Target, a reductase from Lactobacillaceae (possibly a single domain of it): MLVRYRKDYQKIALGLLSLVKDLRKDNRFMEEMDWALANDWPIFLWKDMDDSHFIGIVILEIGDCYVLIRRLSFTPSERTGHNIFSLLDGVHDQYPHKRLMGTLATQPIISMWERNNE

Starting binder, an antibody Fv: VH: EVQLVESGGGLVKPGGSLRLSCAASGFTFDDYWMHWVRQTPEKRLEWVATIDDDGNFKYFPDSVKGRFTISRDNAKNSLYLQMNSLRAEDTAVYYCARALGPGSGYGEFIMGVWGQGTTVTVSS VL: DIVMTQTPLSLSVTPGQPASISCKSSQRLLGRKNFADINWYLQKPGQSPQLLITYNSKRASGVPDRFSGSGSGTDFTLKISRVEAEDVGVYYCMQSLKLPLTFGGGTKVEIK

The predicted pose of the binder on its target:
């Protein structure tokens, strides 16, 4: 289940961002969070339906015709195709008239997600 | 060319220990999650261990948890499996495997490239 | 643990004929249409396993288009449209939905 970021989720959100490889070093995940908040980029958490834990995070940039998936992270044991695609379905449901797009790092999974929606 | 070369297999008595090594070349080793998978004499494949790209997260099935340790040395492009309290059921060919994709949430638990294997025999 | 059950255990195929290998999971691997956390490997004689199919239907790099994967829920199939001599070996499915990662028992494919 996709849940909009709130400040009381900050510790959990930073923990999930710290799992992104290029953000792990030198606490760059804190700068990334600050950058997203300063730009008013939407941040969502992914809640596991079975145990109510947050297991994933996504940072979006919203354009006129697109949603850019800037960051996508799951707890390591939950990095499955099912979980990732369910999150992307949820993002698409929030912005049903926009195309999902990825960065160099996220585009491969976005492309696979698009192919499976055809 | 991606290469994974396992070594350190051999004959060991029950209760003994053995350390396997995997030398990696032809790719950026510290970008990838790594795995150990074993093939029993009955030709069954069993997942044994997984380590993330920095060595921060390690995963094991219950059958080896507490007895096996996985580690990596990214400066040496090397993966290790320390096997303690060995049992007859640990007899297998042990394969080193690289994840399908780099450690960024894409294909980490899918074994993309496999080594040639090293044989471990646990027998009295 | 998710148990993966393969059938048949072995298969003899006339060259140029199709082959079909079944894999059943003890839990649903359903994501969507042709997407699931199931992968296929081939171990040729004297070699280590090699990846054929990821996520049920995506061929790995360099894998010929005569290999295709399909299925949903708990029932999955690897098809070889025209078996060639180089396709001989043992085929394994593997689920990547939940830890522990688990493999099917294997299907040996031989040429008649």
């Amino acid at each position: 289940m996709l849940v909009r970021y709130r400040k009381d989720y900050q510790k959990i959100a930073l923990g999930l961002l710290s799992l992104v490889k290029d953000l792990r070093k030198d606490n760059r995940f804190m700068e990334e969070m600050d950058w997203a908040l300063a730009n008013d980029w939407p941040i969502f958490l992914w809640k596991d339906m079975d145990d109510s834990h947050f297991i994933g995070i996504v940072i979006l940039e919203i354009g006129d015709c697109y949603v850019l998936i800037r960051r996508l992270s799951f707890t390591p044991s939950e990095r499955t195709g099912h979980n990732i695609f369910s999150l992307l379905d949820g993002v698409h449901d929030q912005y049903p008239h926009k195309r999902l797009m990825g960065t160099l790092a996220t585009q491969p999974i976005i492309s696979m997600w698009e192919r499976n929606n055809e | 060319e991606v290469q994974l070369v396992e070594s350190g297999g051999g004959l060991v008595k029950p209760g003994g220990s053995l350390r396997l090594s995997c030398a990696a070349s032809g790719f950026t080793f510290d970008d990838y999650w790594m795995h150990w998978v074993r093939q029993t004499p009955e030709k069954r494949l069993e997942w044994v261990a997984t380590i993330d790209d920095d060595g921060n997260f390690k995963y094991f099935p219950d059958s080896v948890k507490g007895r096996f340790t996985i580690s990596r040395d990214n400066a040496k492009n090397s993966l290790y499996l320390q096997m303690n309290s060995l049992r007859a059921e640990d007899t297998a060919v042990y394969y080193c495997a690289r994840a399908l994709g780099p450690g960024s949430g894409y294909g980490e638990f899918i074994m993309g490239v496999w080594g040639q294997g090293t044989t471990v025999t646990v027998s009295s | 643990d998710i148990v993966m059950t393969q059938t048949p255990l072995s298969l003899s195929v006339t060259p140029g004929q199709p082959a079909s290998i079944s894999c059943k999971s003890s839990q649903r691997l359903l994501g969507r249409k042709n997407f699931a956390d199931i992968n296929w490997y081939l171990q040729k004689p004297g070699q280590s396993p090699q990846l054929l199919i990821t996520y049920n239907s995506k061929r790995a790099s360099g894998v010929p288009d005569r290999f295709s994967g399909s299925g949903s829920g708990t029932d999955f199939t690897l098809k070889i449209s025209r078996v060639e001599a180089e396709d001989v070996g043992v085929y394994y499915c593997m689920q990547s939905l939940k830890l522990p990662l688990t493999f099917g028992g294997g299907t040996k494919v031989e040429i008649k």

The site consisted mainly of target helices and loops. In the starting design, heavy-chain aspartates formed salt bridges with target K21 and R24, heavy-chain aromatic residues covered target P76 and S77, and heavy-chain E108 paired with target R79. The light chain lay against target T80, G81, H82 and F85, and both chains reached the helical stretch around target M112. Residues are numbered sequentially along each chain, not by an antibody scheme. All structures and outcomes were computed predictions, and none was tested experimentally.

## Round 1: light-chain D37Y

The binder with light-chain D37Y was predicted to be a far weaker hit than the starting design, which remained the parent sequence. In CDR-L1, the aspartate had rested against target T80 and G81 and hydrogen-bonded to the backbone of target G81 and H82. The tyrosine variant could not be placed reliably on the target. A small carboxylate suits the exposed backbone amides at the start of a helix, and a bulky ring probably could neither fit there nor replace those bonds.

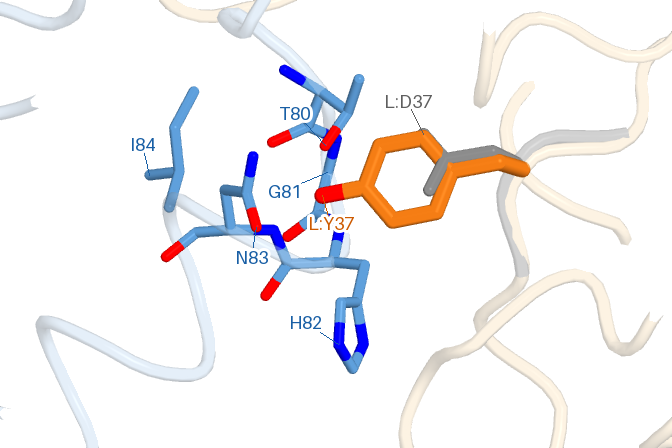
Light-chain D37Y, overlaid on the parent pose near target T80, G81 and H82, with the old side chain in gray, the new one in orange and target residues in blue. Only one of the repeated predictions is pictured each time, with dashes for its possible hydrogen bonds; a bond that most other predictions lack is treated as absent in the text.

## Round 2: light-chain K33R

When light-chain K33R was introduced, the prediction for binding was essentially no change. The CDR-L1 lysine had made no consistent contact, whereas the arginine touched target N117 and hydrogen-bonded to it. However, the neighboring light-chain R32 lost its own hydrogen bond to that residue, so one interaction appeared simply to replace another. The substitution was not kept.

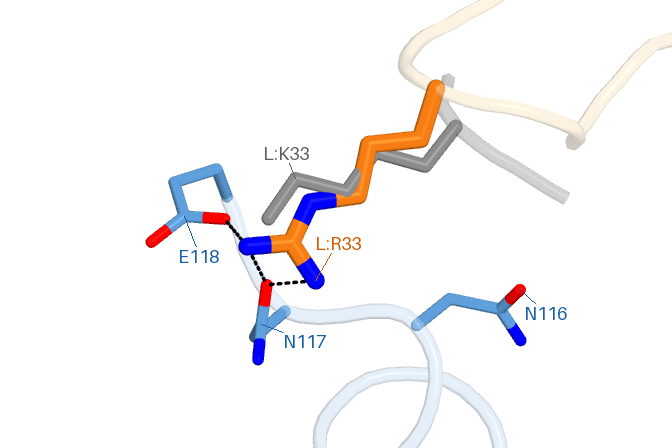
Light-chain K33R, shown with target N116, N117 and E118.

## Round 3: heavy-chain W33E

The predicted effect of heavy-chain W33E on binding was detrimental, and the parent sequence was retained. The CDR-H1 tryptophan had lain against target P76, and no dependable binding mode emerged with glutamate. Proline rings pack well on aromatic faces, so exchanging the broad indole for a charged side chain likely removed a useful nonpolar surface.

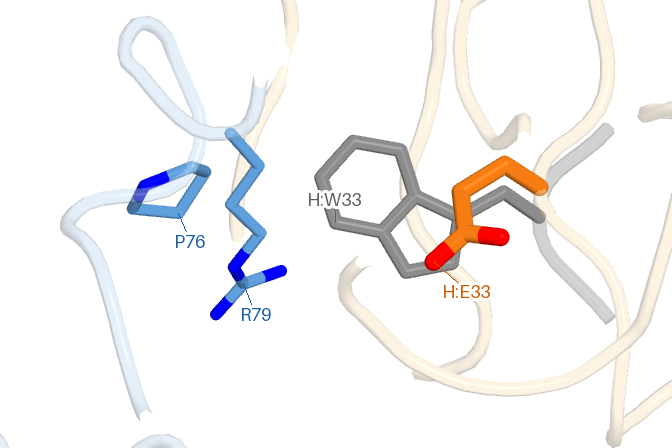
Heavy-chain W33E, shown with target P76 and R79.

## Round 4: heavy-chain F57Y/light-chain K58Y

The binder was modified through heavy-chain F57Y/light-chain K58Y, and its predicted affinity rose sharply. In CDR-H2, heavy-chain Y57 contacted target L19 and P76 just as the phenylalanine had. In CDR-L2, where the lysine had lacked a stable partner, light-chain Y58 packed against target M112 and hydrogen-bonded to its backbone. Light-chain R32 and the backbone of light-chain K33 also gained hydrogen bonds to target N116, while heavy-chain Y106 lost contact with target M112, and light-chain F35 with target N116.

Tyrosine can offer methionine an aromatic face while its hydroxyl reaches the backbone, but this round alone could not divide the credit between the substitutions. Both entered the parent sequence.

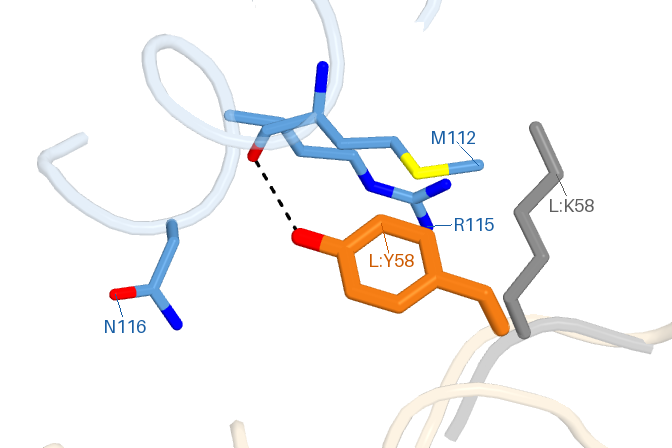
Light-chain K58Y, shown with target M112, R115 and N116.

## Round 5: heavy-chain S104G

The binder with heavy-chain S104G was predicted to be a stronger hit and became the parent sequence. The CDR-H3 serine had only grazed target A105, and the glycine made similarly faint contact with target L72, R79 and T106. Elsewhere, heavy-chain W33 gained packing against target R79, and heavy-chain D30 and D54 formed salt bridges with target K21. Removing the side chain may have let the loop settle and the rest of the heavy chain seat more closely.

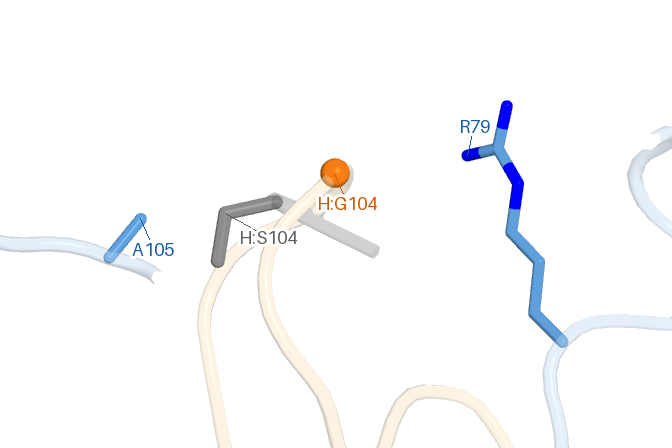
Heavy-chain S104G, shown with target R79 and A105.

## Round 6: light-chain Y58I

When light-chain Y58I was introduced, the computed verdict for binding was severe impairment. Isoleucine lay against target R115, giving up both the packing and the backbone hydrogen bond at target M112. Heavy-chain W33, Y57 and Y59 lost contact with target R79, L19 and S77, respectively, and gains elsewhere, including the return of heavy-chain Y106 to target M112, did not compensate. Hydrophobicity alone therefore seemed insufficient here without the reach and hydroxyl of tyrosine, which was retained.

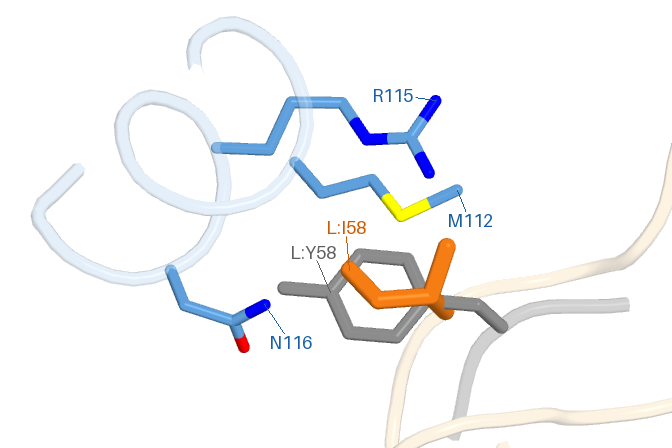
Light-chain Y58I, shown with target M112, R115 and N116.

## Round 7: heavy-chain Y106L/light-chain D37S

The predicted effect of heavy-chain Y106L/light-chain D37S on binding was strongly detrimental, and neither substitution was kept. In the parent sequence, the CDR-H3 tyrosine covered target P108 and I109, and the light-chain aspartate bonded to the backbone of target G81 and H82. The variant had no reliable pose from which to read new contacts. Loss of the carboxylate was a plausible cause, consistent with round 1, but loss of the aromatic ring could also have contributed.

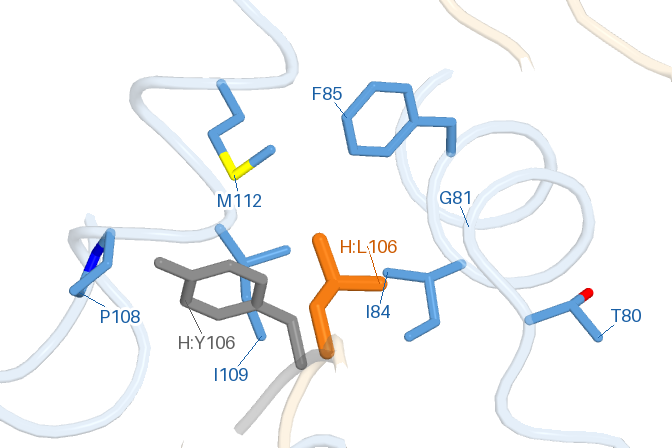
Heavy-chain Y106L, shown with target residues including P108, I109 and M112.

## Round 8: heavy-chain D53W

The binder was altered through heavy-chain D53W, and its modelled affinity fell. The CDR-H2 aspartate made only marginal contact with target K21 in the parent sequence, whereas tryptophan spread over target V20, K21 and R24. At the same time, heavy-chain D54 lost its salt bridge to target K21, and heavy-chain W33 and Y59 lost their packing on target R79 and S77. The large neutral ring probably disturbed its neighbors at a basic patch better served by small acidic residues. The aspartate stayed.

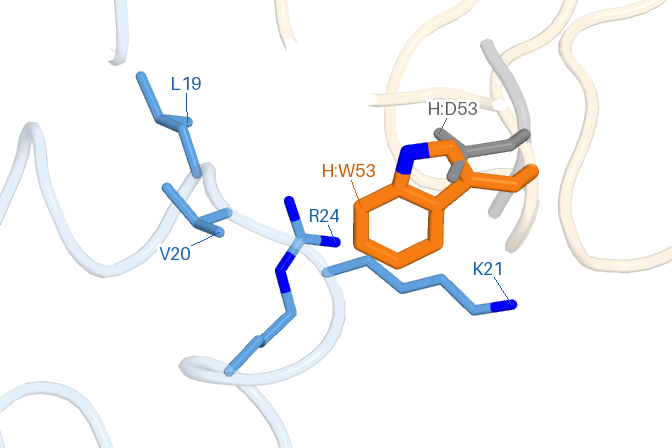
Heavy-chain D53W, shown with target L19, V20, K21 and R24.

## Round 9: heavy-chain Y106D/light-chain L97H

The binder with heavy-chain Y106D/light-chain L97H was predicted to be a weaker hit than the parent sequence and was set aside. Heavy-chain D106 still touched target I109 but no longer covered target P108. In CDR-L3, the leucine's packing against target H82 gave way to a glancing histidine contact with target T80. The salt bridge from heavy-chain D30 to target K21 and the backbone hydrogen bond from light-chain K33 to target N116 also disappeared. Placing a charge against a nonpolar patch was a likely cost, although the two substitutions were not separated.

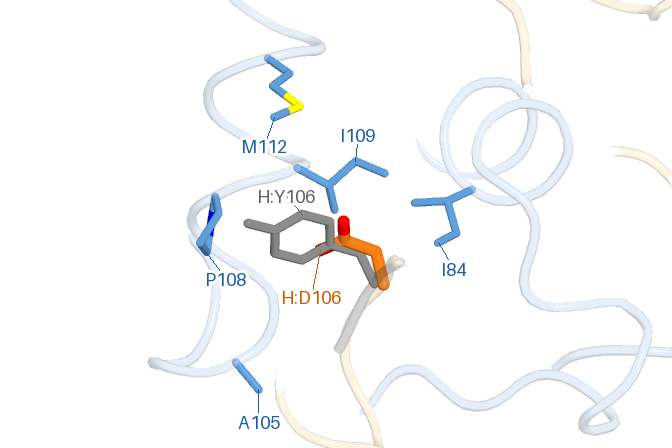
Heavy-chain Y106D, shown with target residues including A105, P108 and I109.

## Round 10: heavy-chain Y57F

When heavy-chain Y57F was introduced, predicted binding was about the same, and the parent sequence kept its tyrosine. Either ring packed against target L19 and P76, so the hydroxyl appeared dispensable. A backbone hydrogen bond from light-chain L30 to target H82 was lost without evident cost. Because this reversal undid half of round 4, it pointed to light-chain K58Y as the main source of that gain.

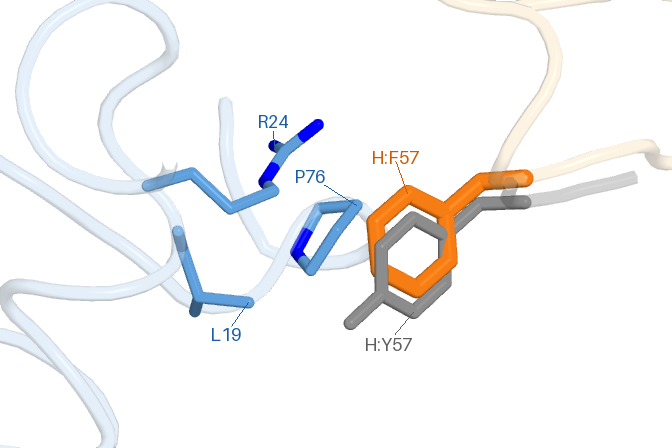
Heavy-chain Y57F, shown with target L19, R24 and P76.

## Round 11: light-chain L97S

The computed effect of light-chain L97S on binding was roughly neutral, and it was not carried forward. Serine gave up the leucine's contact with target H82 and only brushed target T80. Interactions of heavy-chain D30, heavy-chain Y59 and light-chain L30 with the target were also lost, and the contacts did not explain why this cost so little. The tolerance suggested that heavy-chain Y106D had been the more damaging change in round 9, though histidine need not behave like serine.

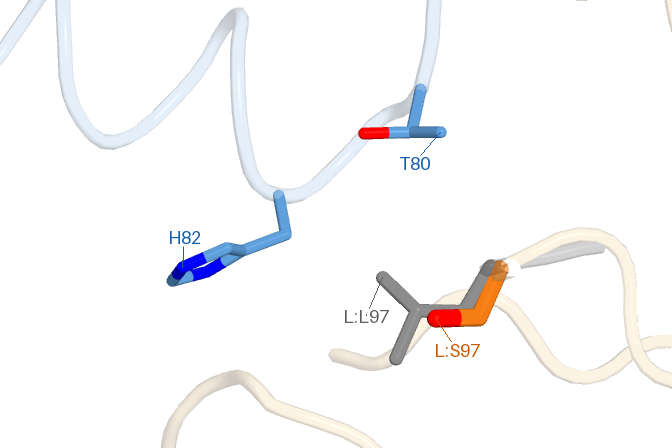
Light-chain L97S, shown with target T80 and H82.

## Round 12: light-chain F35I

The binder was modified through light-chain F35I, and its predicted affinity fell steeply. The CDR-L1 phenylalanine had covered target G81 and F85; isoleucine kept the latter contact but traded the glycine for target N116. Heavy-chain D53 gained a salt bridge to target R24, while heavy-chain D30, W33 and Y59 lost interactions with target K21, R79 and S77. A flat ring can lie close over glycine, and the branched replacement probably could not reproduce that fit. The parent sequence was unchanged.

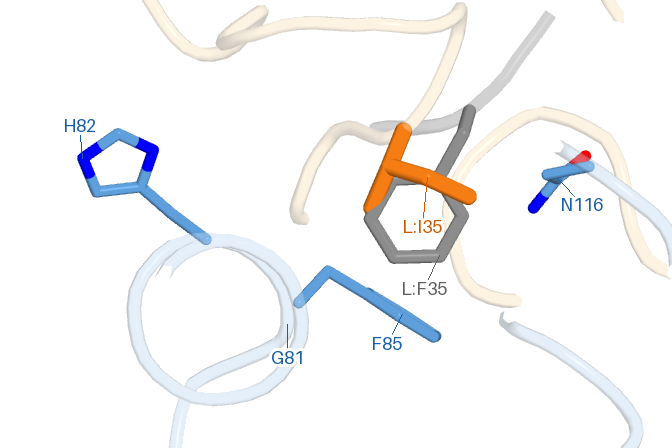
Light-chain F35I, shown with target G81, H82, F85 and N116.

## Round 13: light-chain L30Q

The binder with light-chain L30Q was predicted to be a comparable hit to the parent sequence and did not replace it. The CDR-L1 leucine had packed against target H82 and hydrogen-bonded to it through its own backbone. Glutamine likewise supplied packing and a hydrogen bond to that histidine, which may explain why a polar side chain served about as well.

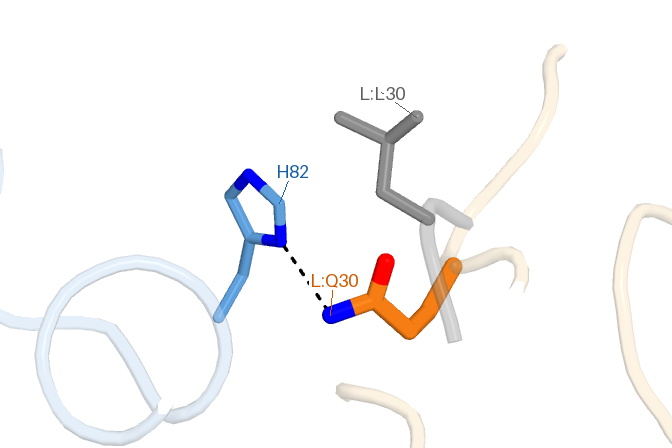
Light-chain L30Q, shown with target H82.

## Round 14: heavy-chain G103S

When heavy-chain G103S was introduced, the computed verdict for binding was improvement, and the substitution was kept. The CDR-H3 glycine had made no persistent contact, and serine only skimmed target R79, while heavy-chain D30 and D31 lost their salt bridges to target K21. These contacts did not account for the gain. One possibility is that serine restricted the loop to a more suitable shape.

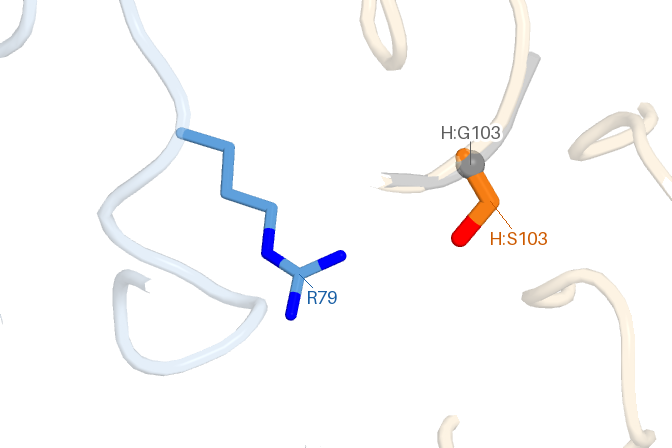
Heavy-chain G103S, shown with target R79.

## Resulting design and target preferences

The best design combined heavy-chain F57Y/G103S/S104G with light-chain K58Y. Its interface was modelled with confidence, and its predicted binding was far better than that of the starting design.

Final sequence: VH: EVQLVESGGGLVKPGGSLRLSCAASGFTFDDYWMHWVRQTPEKRLEWVATIDDDGNYKYFPDSVKGRFTISRDNAKNSLYLQMNSLRAEDTAVYYCARALGPSGGYGEFIMGVWGQGTTVTVSS VL: DIVMTQTPLSLSVTPGQPASISCKSSQRLLGRKNFADINWYLQKPGQSPQLLITYNSYRASGVPDRFSGSGSGTDFTLKISRVEAEDVGVYYCMQSLKLPLTFGGGTKVEIK

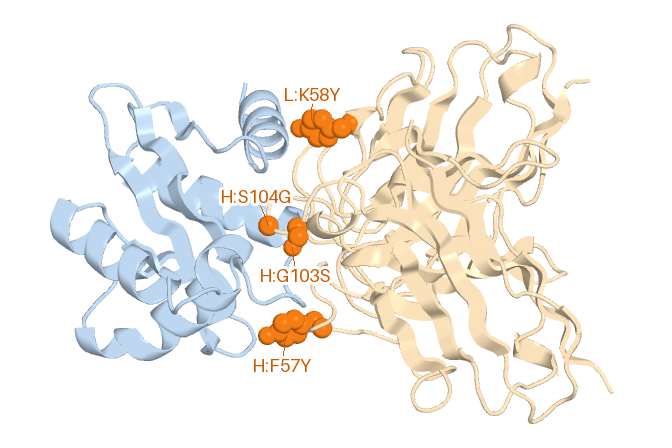
The whole final complex, with the target in pale blue, the binder in pale orange and the side chains that differ from the start as orange spheres.

The predictions most strongly favored three light-chain features: an aspartate at position 37 to bond with the backbone of target G81 and H82, a flat aromatic ring at position 35 over target G81 and F85, and a tyrosine at position 58 to pack and hydrogen-bond at target M112. On the heavy chain, they favored tryptophan at position 33 against target P76 and R79, and a small acidic residue at position 53, beside heavy-chain D54, facing target K21 and R24. In CDR-H3 they preferred serine at position 103 and glycine at position 104. Heavy-chain Y106 over target P108 and I109 also appeared useful, although it was only varied in paired substitutions.

Heavy-chain position 57 accepted either phenylalanine or tyrosine, and light-chain positions 30, 33 and 97 tolerated glutamine, arginine and serine, respectively. The predictions argued against putting bulky rings in place of the interface aspartates, and against replacing the key aromatic residues with branched or acidic side chains, even where the replacement made new contacts of its own.